A binder for the cupin domain-containing protein from Cellulomonas faces a mixed surface: greasy and aromatic side chains on strands, bordered by loops rich in acids. It must cover the first without leaving the charges of the second badly matched. Here the binder is a nanobody, and swaps are tried in turn, each on the best design so far, called the incumbent. All structures and outcomes below are a prediction model's reading of the interface; none is a laboratory measurement.

Target sequence: MVDDTFGAMACWLDPGTRTSPDEHNQRELVIVQDGAGTIESDGVVELLAAGDVLLIERGHPHVLEASATGLTWLSVYWPRVEVPA
Starting nanobody: QVKLEESGGGSVQTGGSLRLTCAASGRTSSIEAMGWFRQAPGKEREFVSGISWDGHLTGYADSVKGRFTISRDNAKNTVDLQMNSLKPEDTAIYYCAAAERPGLLYDPERYDYWGQGTQVTVSS

Residues are numbered sequentially along each chain. On the target, Met9, Trp12, Leu13, Trp73 and Tyr77 lie in strands, while Asp14, Asp22, Glu23 and Glu82 lie in loops. In the starting model, the nanobody's CDR2 runs along the first strand through backbone hydrogen bonds, and its CDR3 reaches Met9, His24 and Tyr77. Binder Arg110 meets the acids.

Problem: His56 in CDR2 hydrogen-bonds to target Asp14 and lies against Thr17. Arg110 in CDR3 forms salt bridges with Asp22 and Glu82. What follows from His56Gly + Arg110Lys?

Solution: The modelled interface deteriorates greatly, and the starting design remains the incumbent. The model finds no placement it trusts, so the new contacts can't be read. Glycine has no side chain to replace the imidazole, which may contribute, but lysine keeps the positive charge, and the pair doesn't show which swap matters more.

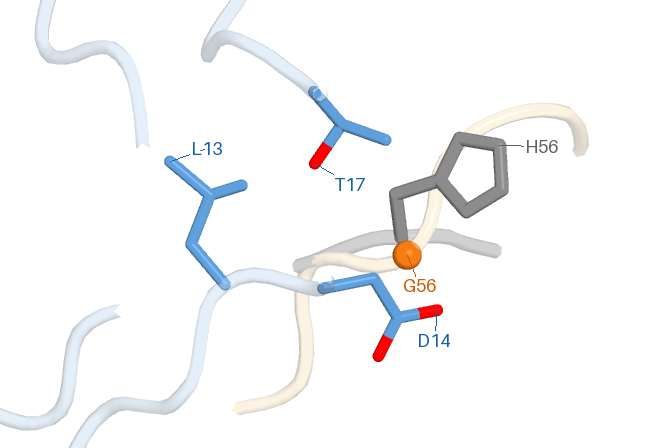
Close-up of His56Gly, with the old side chain gray, the new one orange and target residues Leu13, Asp14 and Thr17 blue. Only one of the repeated predictions is pictured each time, with dashes for its possible hydrogen bonds; some don't hold up in repeat predictions, and the text doesn't count them.

Problem: Leu57, also in CDR2, sits among target Leu13, Thr19 and Trp73. Does a branched side chain serve as well, in Leu57Ile + Arg110Lys?

Solution: No; this mutant ranks far worse, and the incumbent stays. Again the binding pose is unreliable. Isoleucine is as greasy as leucine, so lost hydrophobicity is an unlikely cause; shape might matter. Arg110Lys is present here too, however, and neither swap has been tested alone.

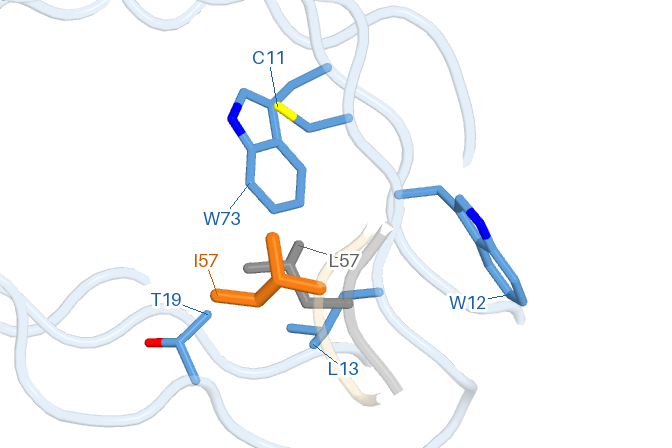
Close-up of Leu57Ile, with target residues Cys11, Trp12, Leu13, Thr19 and Trp73.

Problem: Pro102, in CDR3, rests on target Ser20. Consider Pro102Ile + Arg110Tyr, which also takes the positive charge away from Asp22 and Glu82.

Solution: Predicted affinity decreases sharply, so the incumbent is kept. No dependable pose emerges. Tyrosine can't form the salt bridges arginine made, a plausible part of the loss, though the proline swap may share the blame.

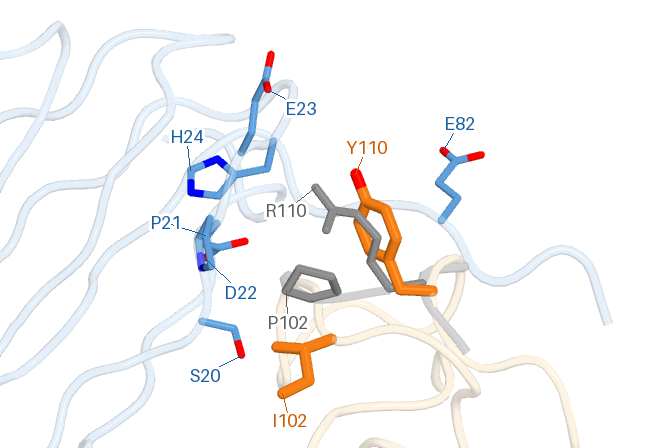
Close-up of Pro102Ile and Arg110Tyr, with target residues Ser20, Pro21, Asp22, Glu23, His24 and Glu82.

Problem: CDR3 residue Tyr106 touches target Gly7, Met9, Tyr77 and Arg80, while Gly103 only grazes Asp22. What does Gly103Lys + Tyr106Val do?

Solution: The mutant ranks worse, and the incumbent is unchanged. Val106 keeps Met9 and Tyr77 but loses Gly7 and Arg80, as might be expected of a smaller side chain without a ring. Lys103 gains nothing firm from Asp22 despite its opposite charge. The two effects can't be separated.

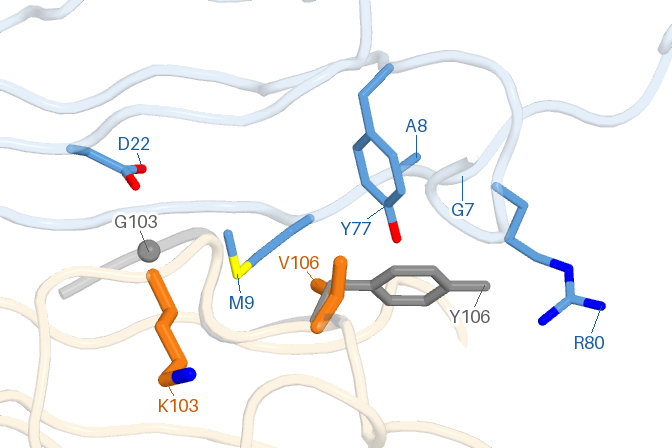
Close-up of Gly103Lys and Tyr106Val, with target residues Gly7, Ala8, Met9, Asp22, Tyr77 and Arg80.

Problem: Now take the same CDR3 position in the other direction, toward a larger aromatic: Tyr106Trp, alone.

Solution: The modelled interface improves, and this mutant becomes the incumbent. Trp106 holds Met9 and Tyr77 and adds Glu28, while giving up Gly7 and Arg80. Its broader aromatic surface probably suits the Met9 and Tyr77 patch. The gain comes even though Arg110 loses its salt bridge with Asp22; the one with Glu82 remains.

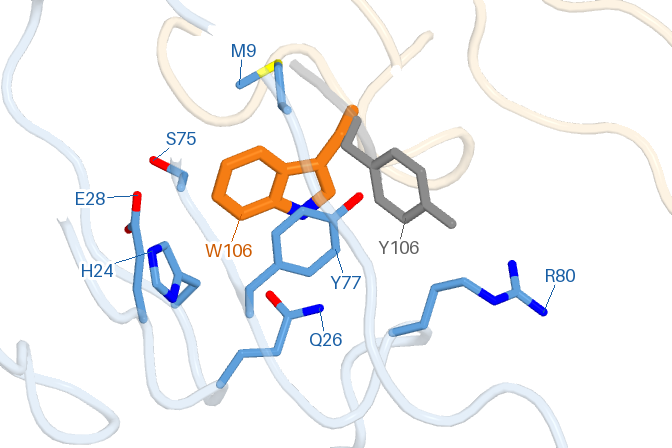
Close-up of Tyr106Trp, with target residues Met9, His24, Gln26, Glu28, Ser75, Tyr77 and Arg80.

Problem: Glu32 in CDR1 has no steady target contact. Try Glu32Tyr + Trp106Tyr, which puts the earlier tyrosine back in CDR3.

Solution: Predicted affinity falls a long way, and the incumbent with Trp106 stands. The model can't place the mutant confidently. Losing the larger ring may hurt, but tyrosine at 106 was workable in the starting design, so that alone doesn't explain so large a drop.

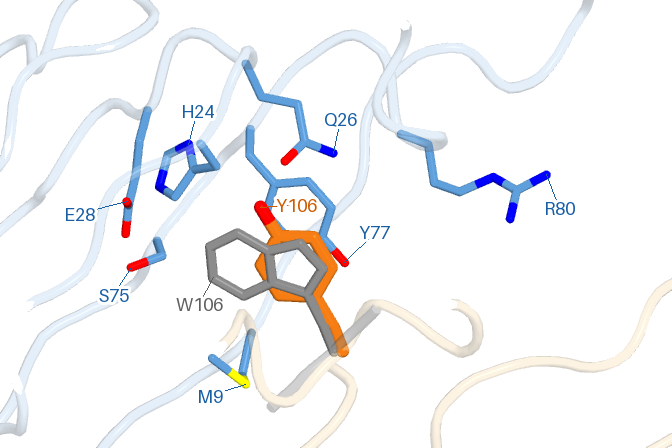
Close-up of Trp106Tyr, laid onto the earlier design's pose, with target residues Met9, His24, Gln26, Glu28, Ser75, Tyr77 and Arg80.

Problem: Can the idle CDR1 position be put to work with a shorter acid, Glu32Asp?

Solution: It makes contact, yet the mutant ranks worse and is set aside. Asp32 hydrogen-bonds to target Ser20, while Arg110, elsewhere in the binder, loses its salt bridge with Glu82. One new polar contact perhaps doesn't repay that lost charge pairing.

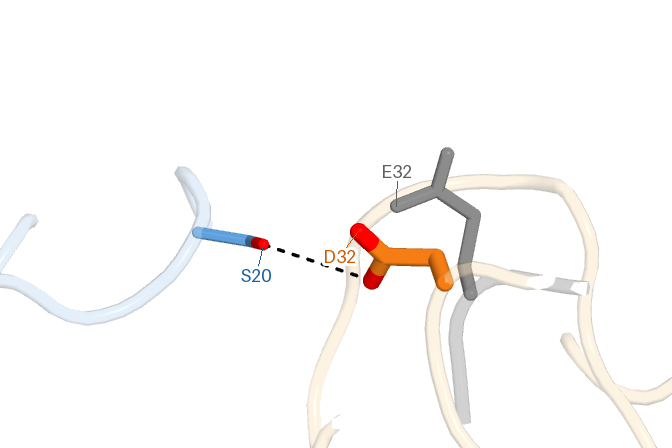
Close-up of Glu32Asp, with target residue Ser20.

Problem: And what if the same residue becomes aromatic, in Glu32Tyr alone?

Solution: The modelled interface deteriorates, though less than when this swap came with Trp106Tyr. The incumbent remains. Tyr32 still has no steady target contact. Elsewhere, Asp62 gains a backbone hydrogen bond with Ala8 and Trp106 one to Gln26, so the contacts don't explain the decline.

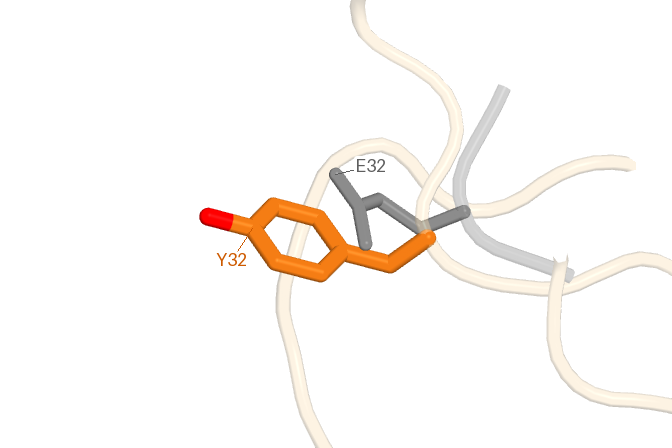
Close-up of Glu32Tyr, where no target residue is close enough to be drawn.

Problem: Return to CDR2, where Leu57 lies against Leu13, Thr19 and Trp73. What does Leu57Gly do by itself?

Solution: This mutant ranks far worse, leaving the incumbent in place. The predicted pose is no longer trustworthy. Glycine offers no side chain to cover the greasy surface of Leu13 and Trp73, which likely accounts for much of the damage.

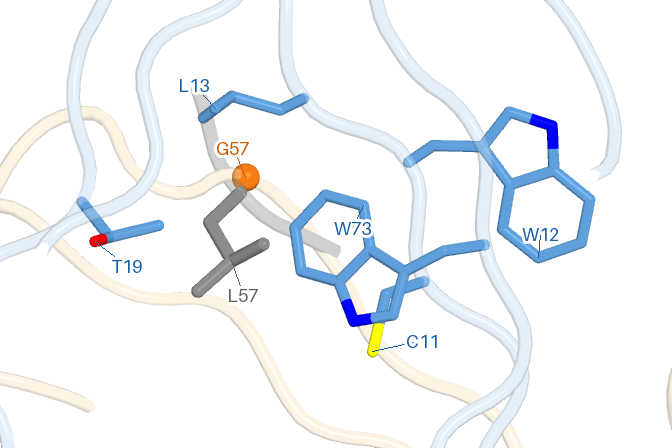
Close-up of Leu57Gly, laid onto the earlier design's pose, with target residues Cys11, Trp12, Leu13, Thr19 and Trp73.

Problem: Gly55 in CDR2 makes slight contact with target Asp14, and Asp107 in CDR3 sits near Glu82, acid facing acid. Would Gly55His + Asp107Lys relieve the clash of charges?

Solution: Predicted affinity drops heavily, and the incumbent holds. No confident arrangement is left from which to read contacts. Removing the like charge at 107 doesn't rescue the pair, and which swap does the harm is open at this point.

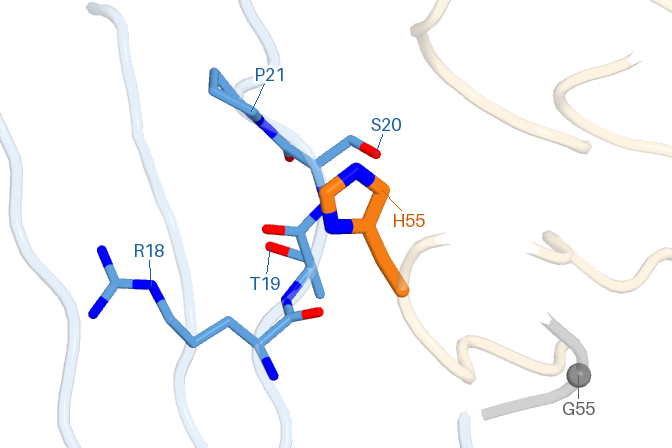
Close-up of Gly55His, laid onto the earlier design's pose, with target residues Arg18, Thr19, Ser20 and Pro21.

Problem: Gly59, in CDR2, skims target Met9, Ala10 and Cys11. Does filling that space help, in Gly59Gln + Gly103Pro?

Solution: It doesn't: the mutant ranks worse and isn't carried forward. Gln59 makes fuller contact with Met9 and Cys11, but Leu105 in CDR3 loses Met9, and Pro103 has no steady contact. A greasy partner for Met9 is perhaps worth more than a polar one, though the swaps are not separated.

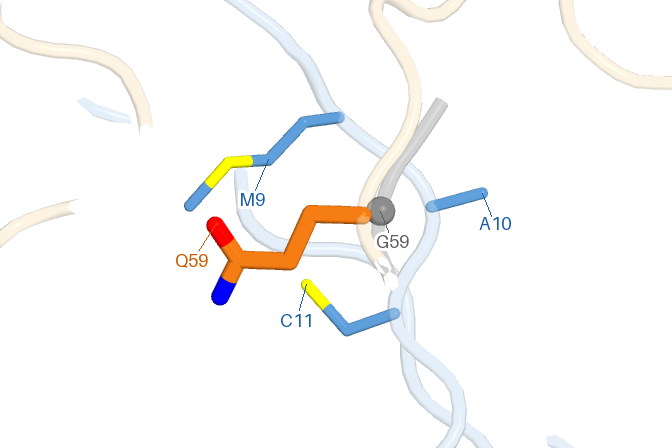
Close-up of Gly59Gln, with target residues Met9, Ala10 and Cys11.

Problem: Gly55 is tested alone with a greasy side chain, Gly55Leu. Does it find a partner?

Solution: No, and the modelled interface deteriorates severely; the incumbent is retained. Leu55 has no steady target contact, and neighbouring Leu57 loses Thr19. The added bulk may disturb this stretch of CDR2.

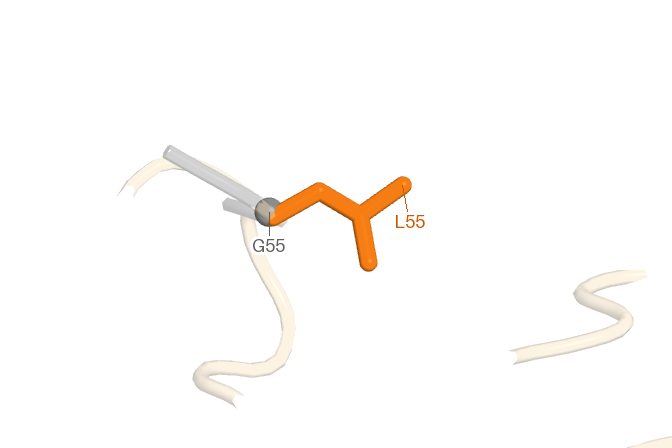
Close-up of Gly55Leu, where no target residue is close enough to be drawn.

Problem: Now Asp107Lys alone, placing a positive charge beside target Glu82. Does the expected salt bridge form?

Solution: It forms, and still the mutant ranks far worse. The incumbent keeps Asp107. Lys107 lies against Glu82 and pairs with its charge, so the listed contacts look better than before and don't explain the result. A sensible local contact is no guarantee of a better predicted whole.

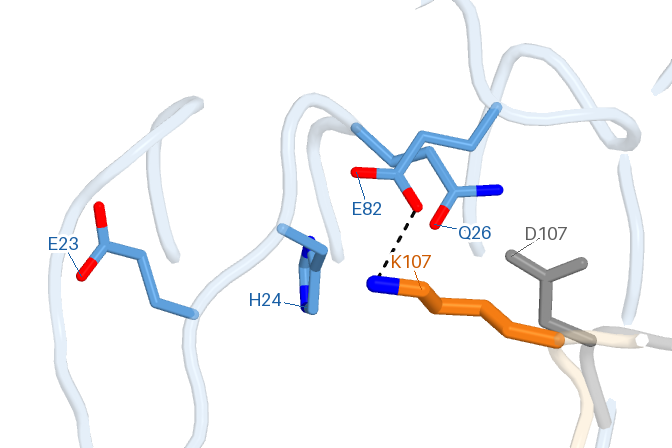
Close-up of Asp107Lys, with target residues Glu23, His24, Gln26 and Glu82.

Problem: Leu104 in CDR3 covers Asp22 and His24. Arg110 bonds to the backbone of Glu23 and pairs with Glu82. What comes of Leu104Glu + Arg110Ile?

Solution: Predicted affinity decreases, and the incumbent survives. Glu104 gains hydrogen bonds to His24 and His62, and its backbone bonds to Asp22, but its charge sits near Asp22 and Glu28. Ile110 has no steady contact. Adding a negative charge while removing a positive one probably suits this acidic region poorly.

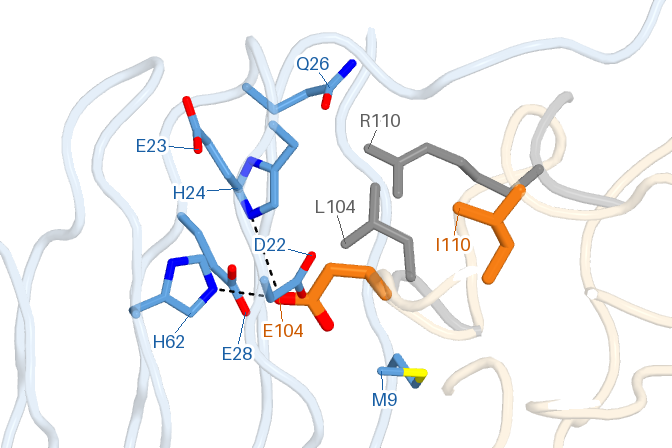
Close-up of Leu104Glu and Arg110Ile, with target residues Met9, Asp22, Glu23, His24, Gln26, Glu28 and His62.

Problem: Two CDR2 neighbours grow into aromatics: His56Tyr + Thr58Phe. His56 bonds to Asp14; Thr58 pairs with Trp12 through backbone hydrogen bonding.

Solution: The mutant ranks far worse, so the incumbent persists. Its pose can't be relied on. Extra bulk may be hard to fit along this strand, but the result doesn't say at which of the two positions.

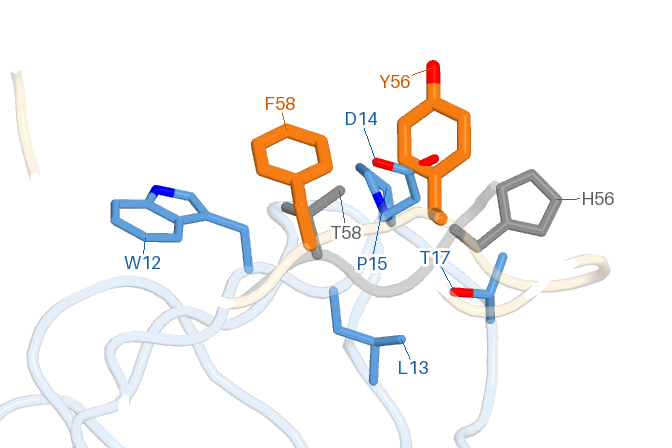
Close-up of His56Tyr and Thr58Phe, laid onto the earlier design's pose, with target residues Trp12, Leu13, Asp14, Pro15 and Thr17.

Problem: Met34 in CDR1 has no steady target contact; Leu104 covers Asp22 and His24. Consider Met34Val + Leu104Pro.

Solution: The modelled interface improves, and this mutant is the new incumbent. Pro104 keeps both of leucine's contacts. Asp62 gains contact with Ala8, including a backbone hydrogen bond, and Trp106 bonds to Gln26. Against that, Pro102 loses Ser20 and Arg110 its salt bridge with Glu82. Proline's rigidity may steady the loop, but the credit belongs to the pair.

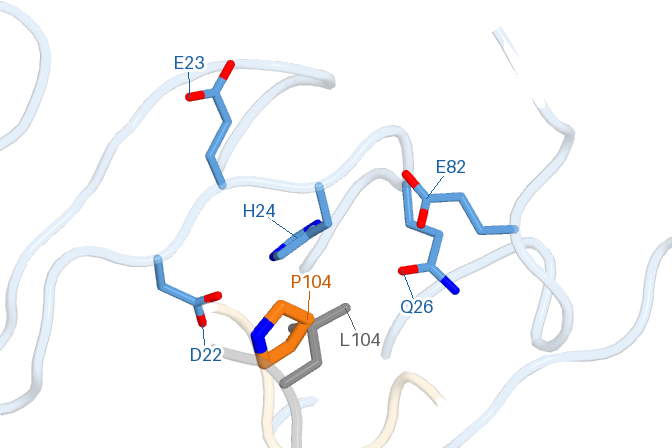
Close-up of Leu104Pro, with target residues Asp22, Glu23, His24, Gln26 and Glu82.

Problem: Trp106 now touches Met9, His24, Glu28 and Tyr77 and bonds to Gln26. What happens with Thr58Ser + Trp106Tyr?

Solution: Predicted affinity decreases, and the incumbent stays. Ser58 keeps the backbone hydrogen bonding with Trp12. Tyr106 retains only Met9 and Tyr77, and Asp62 no longer lies against Ala8. The smaller ring's reduced reach is a likely reason, though the serine swap isn't excluded.

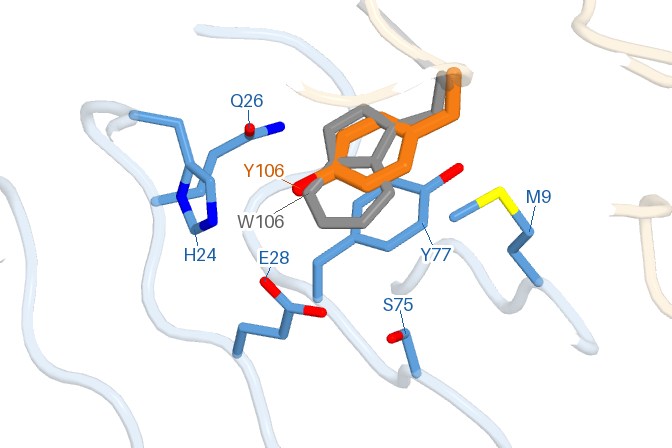
Close-up of Trp106Tyr, with target residues Met9, His24, Gln26, Glu28, Ser75 and Tyr77.

The overall best is therefore the design carrying Met34Val, Leu104Pro and Tyr106Trp, which ranks far better than the start in a confidently predicted complex.

Final nanobody: QVKLEESGGGSVQTGGSLRLTCAASGRTSSIEAVGWFRQAPGKEREFVSGISWDGHLTGYADSVKGRFTISRDNAKNTVDLQMNSLKPEDTAIYYCAAAERPGPLWDPERYDYWGQGTQVTVSS

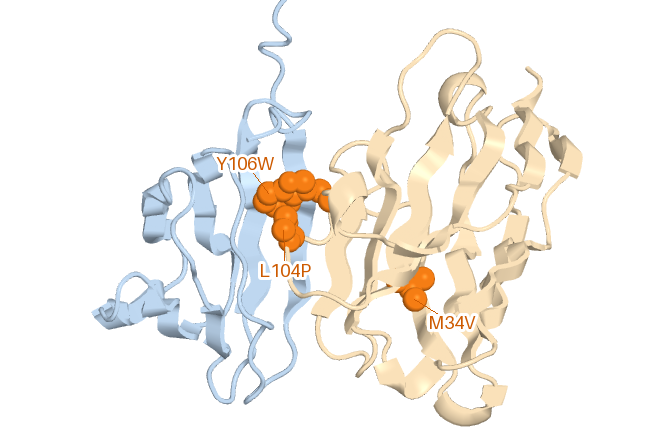
The whole final complex, with the target pale blue, the binder pale orange and the side chains that differ from the start shown as orange spheres.

What does this target want from a binder? The predictions favor a large aromatic at 106, with tryptophan ahead of tyrosine, over Met9 and Tyr77. They favor leucine at 57 against Leu13 and Trp73: glycine fails there alone, isoleucine only in company. Phe47 and Leu105 also cover Met9, while residues 58, 60 and 62 line the strand through backbone hydrogen bonds. His56 suits Asp14, though its replacements were tested only in pairs.

At 104, compact, uncharged proline fares well alongside Met34Val, whereas glutamate fares poorly alongside Arg110Ile. The predictions advise against leucine at 55, lysine at 107, and aspartate or tyrosine at 32. Arg110 remains uncertain: every mutant replacing it ranks worse, always with a second swap, yet the best design keeps the arginine without its salt bridges. The broader lesson is to cover the greasy strands first, add no negative charge near the acidic loops, and not to trust a single new contact as proof of a better interface.